The target, a polyketide cyclase/dehydrase/lipid transport protein from Pseudonocardiaceae (possibly one domain of it): MTRSLSMPADAENLFEIITDLENLSAWLPRGLEVERYGPNLVRLWLPHGAVERHIAIDWENLRVVWGSDATPSYRGRVQVLRIGPHRSAVTADVVGASGIADPRVDSWLDQALHALAEVVAVEHPCTPPRQFQAAAAR

The starting design, an 81-residue minibinder: RRRRRRRRRRRRRRMLEGMSPEQKERLEKLHEKLSKMIEKELEEYAKTGDIEEMVDKLFNLILGAGMIMQAAAKALQKKNQ

Here is the predicted structure of the unmutated complex.
């Protein structure tokens, strides 16, 4: 299920922040680190070793895609849509919304989006994210 | 490792700069929940024989949730300018 949220940011700057994959390490427990290992490969350092997964970062469309139907627990998309020079939408579709793969991922994502929407609503009341979902249906 | 840890702290501090106490608390709660989910997946990894599915789930969580948390912090920083 695709989720969308508008925010007051330039699209390219927002996408640069989103795709700063090594900065994701700041949000992880101690002993876990994310490292960019080539243009389409992400390495995750775990307590017991390192693993890698492919990711596709498309700067032309401001879109990150990972996984496929062949990897039912590893599949998602995050895309930035330009609304204006200082306003963009983040859309996310991560496995767990369309299948039975991992309800914990879907629940966390839903809570994160709700928290973000609450912050945006306090600062920007009455912004209708539904419009972007209808426009993105194409 | 010490250089990476200082860099991680500095990056997160910059992202939180200018937020209200309530906004910081919300993001810290999300950060704590994400950390607990990751630790739980690592514990399940130790119990199961399907390492690829566990790694898949972990990567999926980090990418999906982590990128959204970064977007949230960016939006909050812009608002407090």
């Amino acid at each position: 299920m695709t989720r969308s949220l508008s925010m007051p940011a330039d699209a390219e700057n927002l996408f640069e922040i989103i795709t700063d994959l090594e900065n994701l390490s700041a949000w992880l427990p101690r002993g876990l680190e994310v490292e960019r290992y080539g243009p389409n490969l992400v390495r995750l350092w775990l307590p017991h070793g390192a693993v890698e997964r492919h990711i596709a970062i498309d700067w032309e469309n401001l879109r990150v895609v990972w996984g496929s139907d062949a990897t039912p627990s590893y599949r998602g998309r995050v895309q930035v849509l330009r609304i204006g020079p200082h306003r963009s939408a983040v859309t996310a579709d991560v496995v767990g919304a369309s299948g039975i793969a991992d309800p914990r991922v879907d629940s966390w994502l839903d809570q994160a989006l709700h928290a973000l929407a609450e912050v945006v609503a306090v600062e920007h009341p009455c912004t209708p994210p539904r419009q972007f979902q209808a426009a993105a249906a194409r | 490792r010490r250089r990476r840890r200082r860099r991680r702290r500095r990056r997160r501090r910059r992202m939180l700069e200018g937020m209200s106490p309530e906004q910081k608390e919300r993001l810290e709660k999300l950060h704590e929940k994400l950390s607990k989910m990751i630790e739980k997946e690592l514990e399940e990894y130790a119990k199961t024989g399907d390492i690829e599915e566990m790694v898949d789930k972990l990567f999926n969580l980090i990418l999906g949730a982590g990128m959204i948390m970064q977007a949230a912090a960016k939006a909050l920083q812009k608002k407090n300018q």

The site was largely hydrophobic. The binder's third helix lay against target strand residues, including L44, R53 and W66, and helical residues, including I18, W27 and W108. Its second helix ran past target P29, W108 and Q111, while its arginine-rich first helix reached target N23 to E33.

All structures and outcomes here came from computation, not measurement. Mutations always refer to the binder, and each trial was made from and compared with the best design so far, the incumbent.

Trial 1 combined R8Y, E41K and N60H. R8 had hydrogen-bonded to the target L28 backbone, E41 had no lasting partner, and N60 had bonded to target W66 and the R75 backbone. The set was predicted to weaken binding. H60 kept the W66 bond, but both backbone bonds disappeared, a plausible cost that could not be assigned to one mutation.

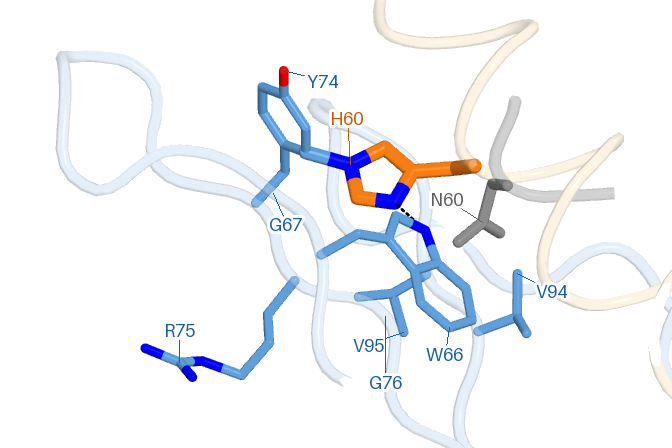
N60H near target W66, Y74 and R75, with the old side chain gray, the new one orange and target residues blue. Here and below, any dashes link polar atoms that lie close in one sampled model; the text follows the consensus of the predictions, so the two can differ.

Trial 2 made K33R, E52N and L63M. K33 had hydrogen-bonded to target Q111, E52 had formed a salt bridge with target R53, and L63 had touched target I55, W66 and Y74. Predicted binding was essentially unchanged, and the incumbent stayed. Both polar links vanished and M63 retained only W66, so those links seemed dispensable, although new binder contacts with target Y74 may have compensated.

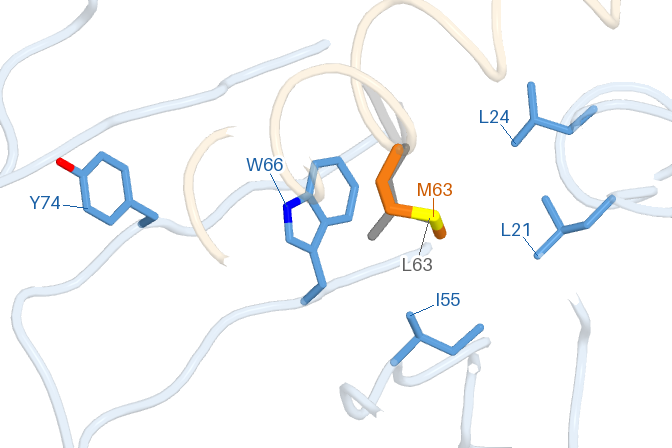
L63M with target I55, W66 and Y74.

In trial 3, R5E, L63I and A65I replaced an arginine close to the like-charged target R30, the leucine beside target W66, and an alanine against target W108. Together they were predicted to be harmless, without displacing the incumbent. The binder shifted, I63 met target V34 and W66, and neither E5 nor I65 found a stable partner. Removing the charge repulsion brought no evident gain in this combination.

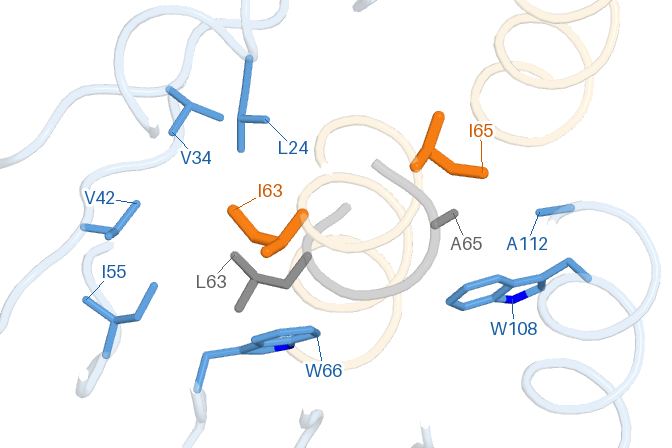
L63I and A65I with target V34, W66 and W108.

Trial 4 tested A65M alone, at the alanine facing target W108. It was predicted to strengthen binding and became the incumbent. M65 kept W108 and also reached target P29, suggesting that a long, flexible side chain filled space that alanine had left empty. Nearby contacts rearranged too, with binder R26 trading target E118 for V122.

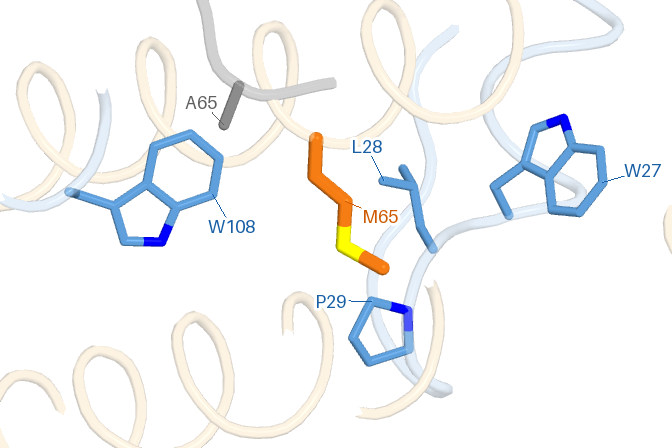
A65M with target W27, P29 and W108.

Trial 5 introduced L30D, L63M and K79L. L30 now rested against target A115 and V119, L63 against target V34 and W66, and K79 had no regular contact. This was a much poorer predicted binder. The pose moved, D30 kept only A115, and L79 grazed target V120 and E123. Since L63M had been tolerated earlier, a carboxylate on a nonpolar patch was the likelier cause.

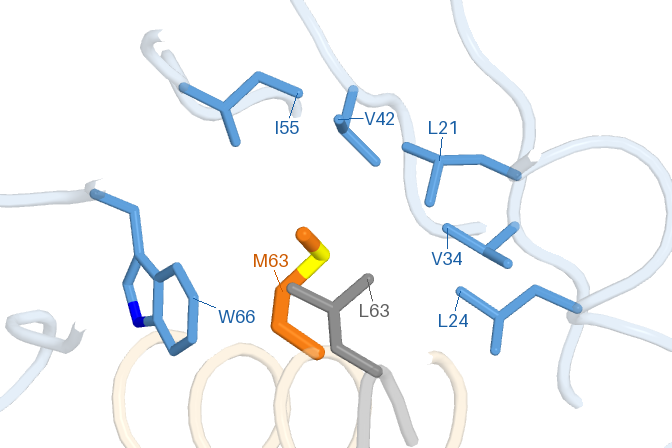
L63M with target V34, I55 and W66.

Trial 6 made the single mutation I62A, where isoleucine had nestled among target L28, L32 and L44. The model rated the result less likely to bind. A62 reached only L28, so the shorter side chain probably left a gap in this leucine cluster.

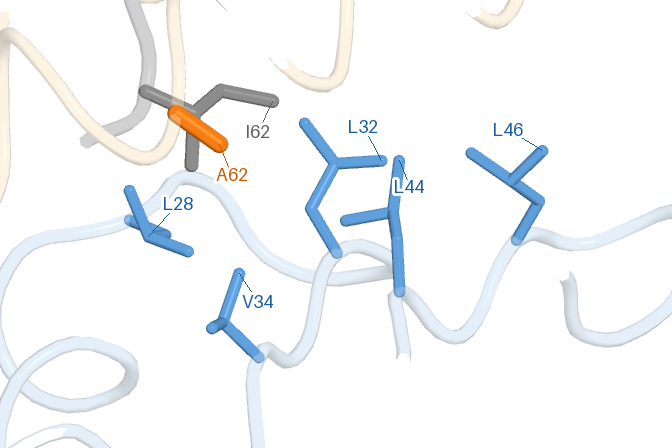
I62A with target L28, L32 and L44.

Trial 7 combined L42R, I62Y and I68R. L42 had touched target L32, I62 the leucine cluster, and I68 target W108, A112, L113 and L116. The combination was predicted to be severely harmful. The model could not place the binder reliably, leaving no new contacts to interpret. Putting charges and a bulky ring into hydrophobic positions was a likely explanation, though their separate effects were unknown.

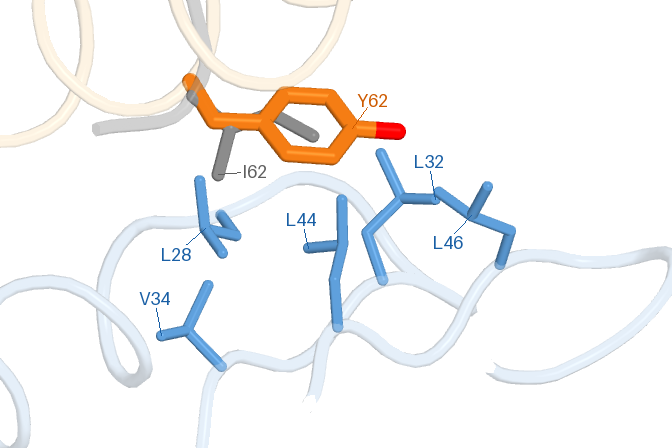
I62Y with target L28, L32 and L44.

Trial 8 brought D56K, L61F and A73K. D56 had paired with target R53, L61 had leaned on target W108, and A73 had skimmed target W27. Predicted binding weakened sharply. In an altered pose, F61 still met W108 and K73 lay against W27, but the salt bridge was gone. Reversing the charge beside R53 may have turned attraction into repulsion.

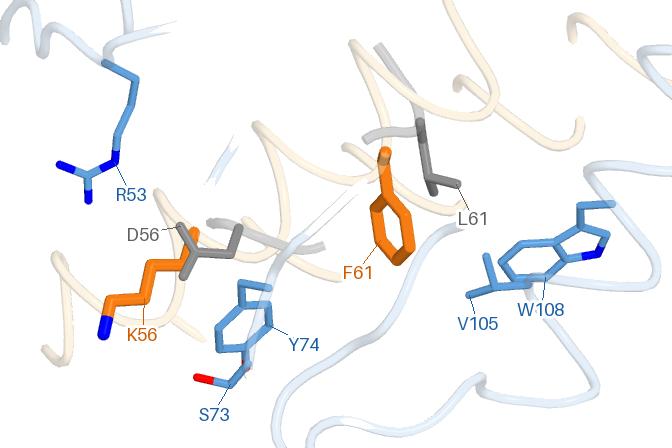
D56K and L61F with target R53, Y74 and W108.

Trial 9 paired F59V with G66D. F59 had spanned target V42, L44, R53 and W66, while G66 had sat lightly against target L24, W27 and L28. By the model, this design was far less likely to bind. The binder moved, V59 lost V42 and W66, and D66 pressed against L24. Either reduced hydrophobic coverage or a charged side chain in the space beside glycine could have been responsible.

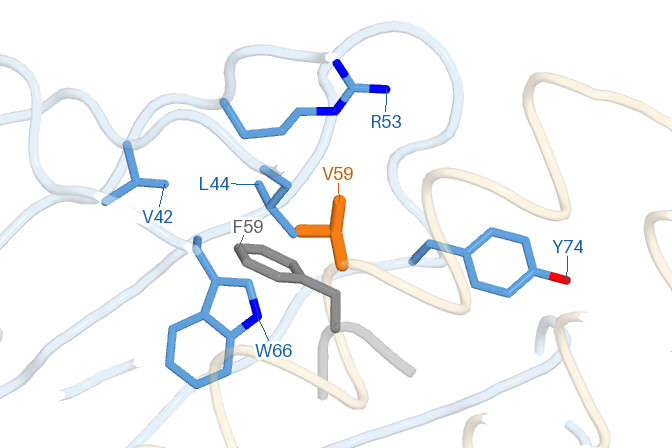
F59V with target V42, L44, R53 and W66.

Trial 10 made R12F, E39M and L61F, at residues touching target A26 and W27, P29, and W108, respectively. The result was a poorer predicted binder. The pose changed and F12 lost W27, while M39 and F61 kept their predecessors' partners. The added hydrophobic character reached nothing new, but the contacts did not clearly explain the decline.

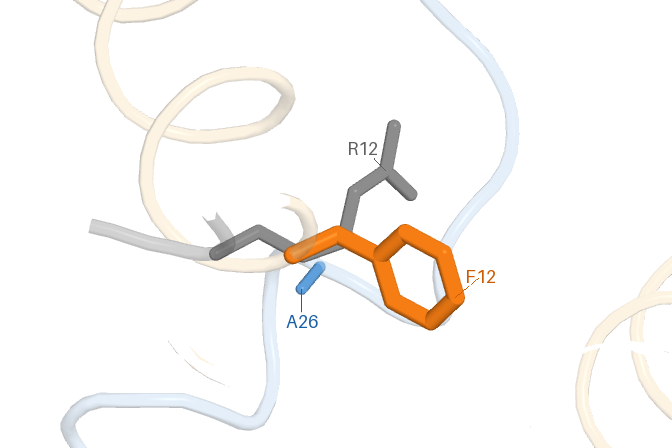
R12F near target A26, with the old binder laid onto the new pose.

In trial 11, L63K and G66M changed the leucine against target V34 and W66 and the glycine near target L24, W27 and L28. The pair was predicted to be very harmful. The binder repositioned, K63 hydrogen-bonded to target Y74, and M66 contacted L24, W27 and L28 more fully. Those contacts may have concealed the cost of burying lysine or crowding position 66, where both replacements accompanied large losses.

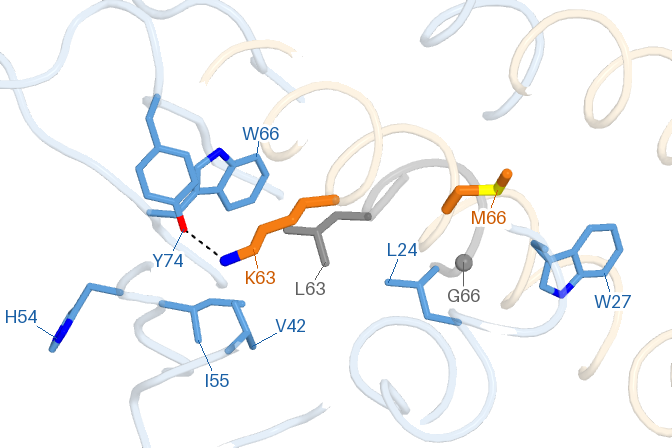
L63K and G66M with target L24, W27, W66 and Y74.

Trial 12 combined F59L, M67F and A71L. F59 had covered target V42, L44, R53 and W66, M67 had met target I18, V64, W66 and V78, and A71 had only brushed target I18, L116 and their neighbors. Predicted binding held about level, so the incumbent remained. With the binder shifted, L59 retained V42, L44 and R53, F67 added target L21 and L24, and L71 reached target V90. This region seemed to accommodate different large hydrophobic residues, though gains and losses might have cancelled.

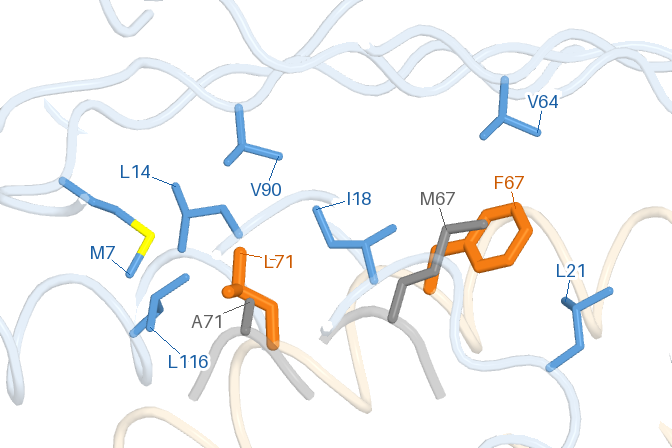
M67F and A71L with target I18, L21, V64, V90 and L116.

Trial 13 tested R8N, at an arginine lying against target S25 and A26. The mutation was predicted to be harmless but was not carried forward. N8 made only glancing contact with target E22, S25 and A26, suggesting that the arginine contributed little to this incumbent.

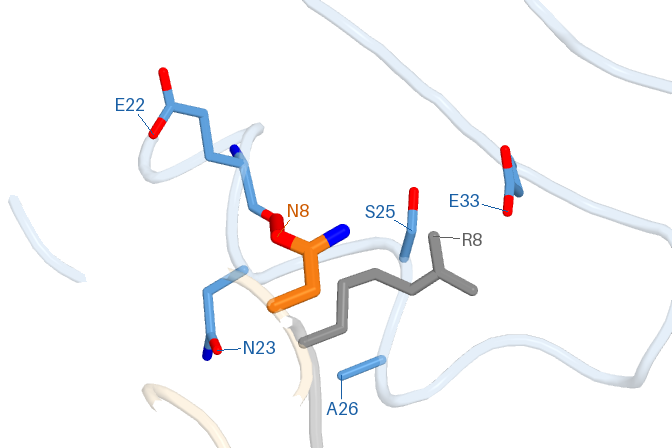
R8N with target E22, S25 and A26.

Trial 14 introduced E39R, L63P and K74A. E39 had touched target P29, L63 target V34 and W66, and K74 target A9, N13, L14 and I17. The set was predicted to weaken binding. R39 hovered near target P29 and R30, P63 kept only W66, and A74 only I17. Lost packing, charge repulsion and proline's tendency to distort a helix could each have contributed.

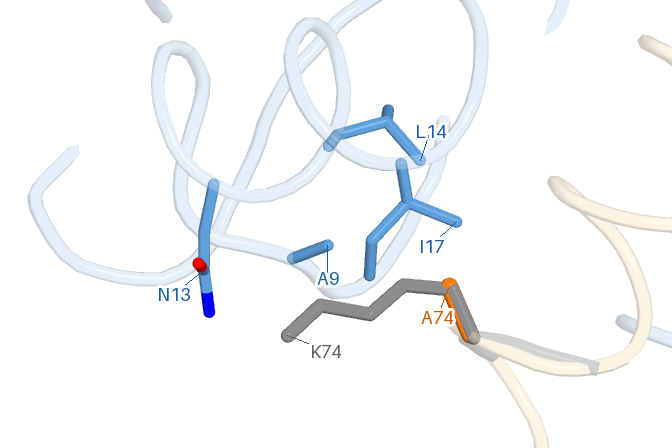
K74A with target A9, N13, L14 and I17.

Trial 15 made R26N, E41D and L61M. R26 had touched target V122 and paired with E123, E41 had paired with target R104, and L61 had met target W108. The model judged this variant less likely to bind. In the resulting pose, D41 preserved its salt bridge, but N26 scarcely reached target E118 and M61 had no consistent partner. The losses at 26 and 61 therefore seemed the likelier causes.

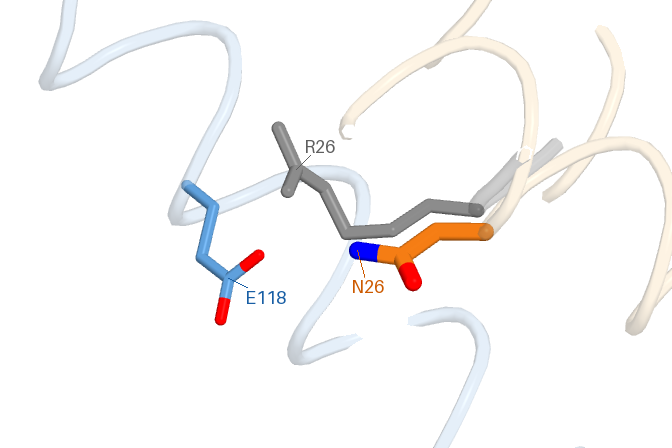
R26N near target E118, with the old binder laid onto the new pose.

Trial 16 combined K33L, Q70N and A73W. K33 had rested on target A115, Q70 had hydrogen-bonded to target N23 and the backbone of I17, D20 and L24, and A73 had skimmed target W27. This was a better predicted binder and became the incumbent. The binder resettled with L33 against target W108, W73 against W27, and N70 bonded to N23, W27 and the D20 backbone. Fuller engagement of the target's tryptophans probably helped, although no mutation was isolated.

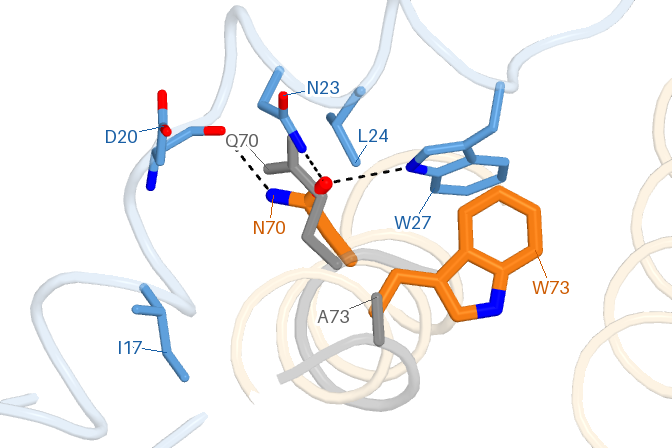
Q70N and A73W with target D20, N23 and W27, the old binder laid onto the new pose.

Trial 17 brought R26M, D56M and K78E. R26 now formed a salt bridge with target E118 and D56 with target R53, while K78 lay loosely near target N13 and E123. The mutations were predicted to be harmful. M26 met target A115, L116 and V119, M56 met target T71 and Y74, and E78 met target P8 and A9. That packing apparently did not repay the lost salt bridges.

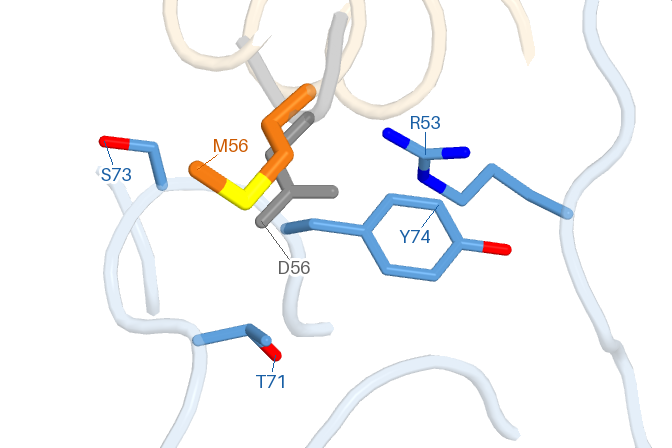
D56M with target R53, T71 and Y74.

Trial 18 paired L33I with A71M. L33 had touched target W108, and A71 target I17, I18 and L116. The pair was predicted to be helpful and became the incumbent. I33 kept the same partner, while M71 extended to target V90. Deeper filling of this pocket was a plausible reason, but L71 had also reached V90 in trial 12 without a net gain, so side-chain shape or the accompanying mutations may have mattered.

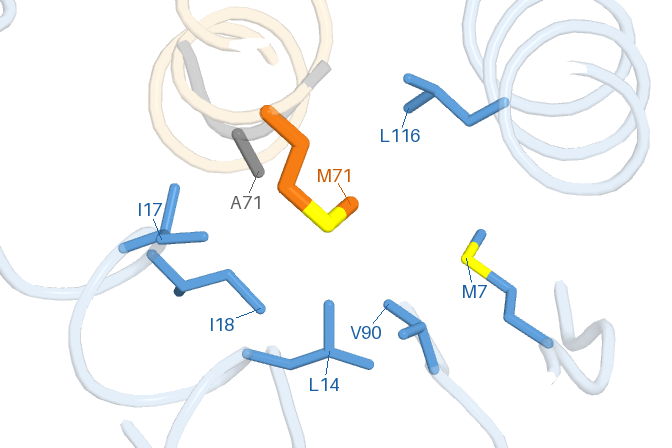
A71M with target I17, I18, V90 and L116.

Trial 19 made E52R and M65V. The backbone of E52 had hydrogen-bonded to target R53, and M65 now lay against target V105, W108 and L109. The model found this design much less likely to bind. The binder shifted, R52 made only slight contact with R53, and V65 kept W108 alone. Shortening residue 65 probably undid useful packing, and positive charge beside R53 may have added to the loss.

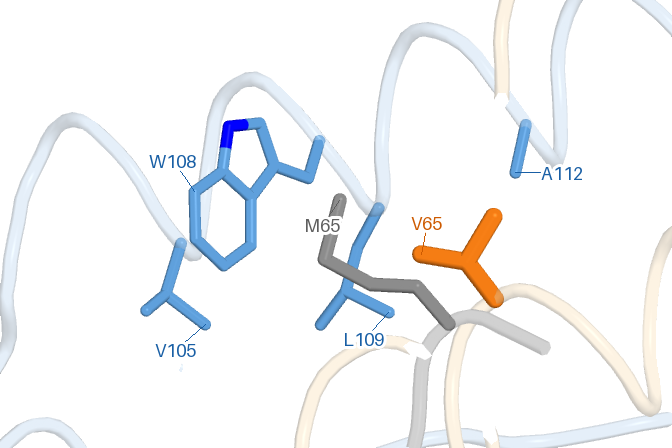
M65V with target V105, W108 and L109.

The best design overall came from trial 18 and carried K33I, A65M, Q70N, A71M and A73W. It was a far better predicted binder than the start, with a confidently modelled interface.

Its sequence: RRRRRRRRRRRRRRMLEGMSPEQKERLEKLHEILSKMIEKELEEYAKTGDIEEMVDKLFNLILGMGMIMNMAWKALQKKNQ

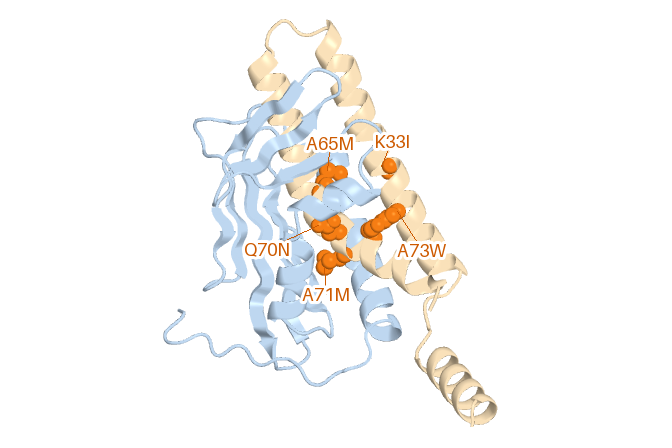
The whole final complex, with the target pale blue, the binder pale orange and side chains that differ from the start as orange spheres.

The predictions favored a third helix that filled the target's hydrophobic site closely. The clearest evidence, from single mutations, supported methionine over alanine at binder position 65, beside target W108, and isoleucine over alanine at 62, beside target L28 and L44. Grouped mutations suggested keeping large nonpolar residues at binder positions 59, 63, 67 and 68, with methionine at 71 reaching target V90. They also favored W73 against target W27, and aliphatic residues at binder positions 30 and 33 along the helix bearing target W108.

Among polar residues, the favored design held binder D56 against target R53 and binder R26 against target E118, with asparagines at 60 and 70 hydrogen-bonding to the target's tryptophans and backbone. Binder position 8 tolerated losing its arginine. The predictions argued, mostly through combined mutations, against charges at hydrophobic positions, positive residues beside target R53, proline within the third helix, and replacing binder G66 with a larger residue.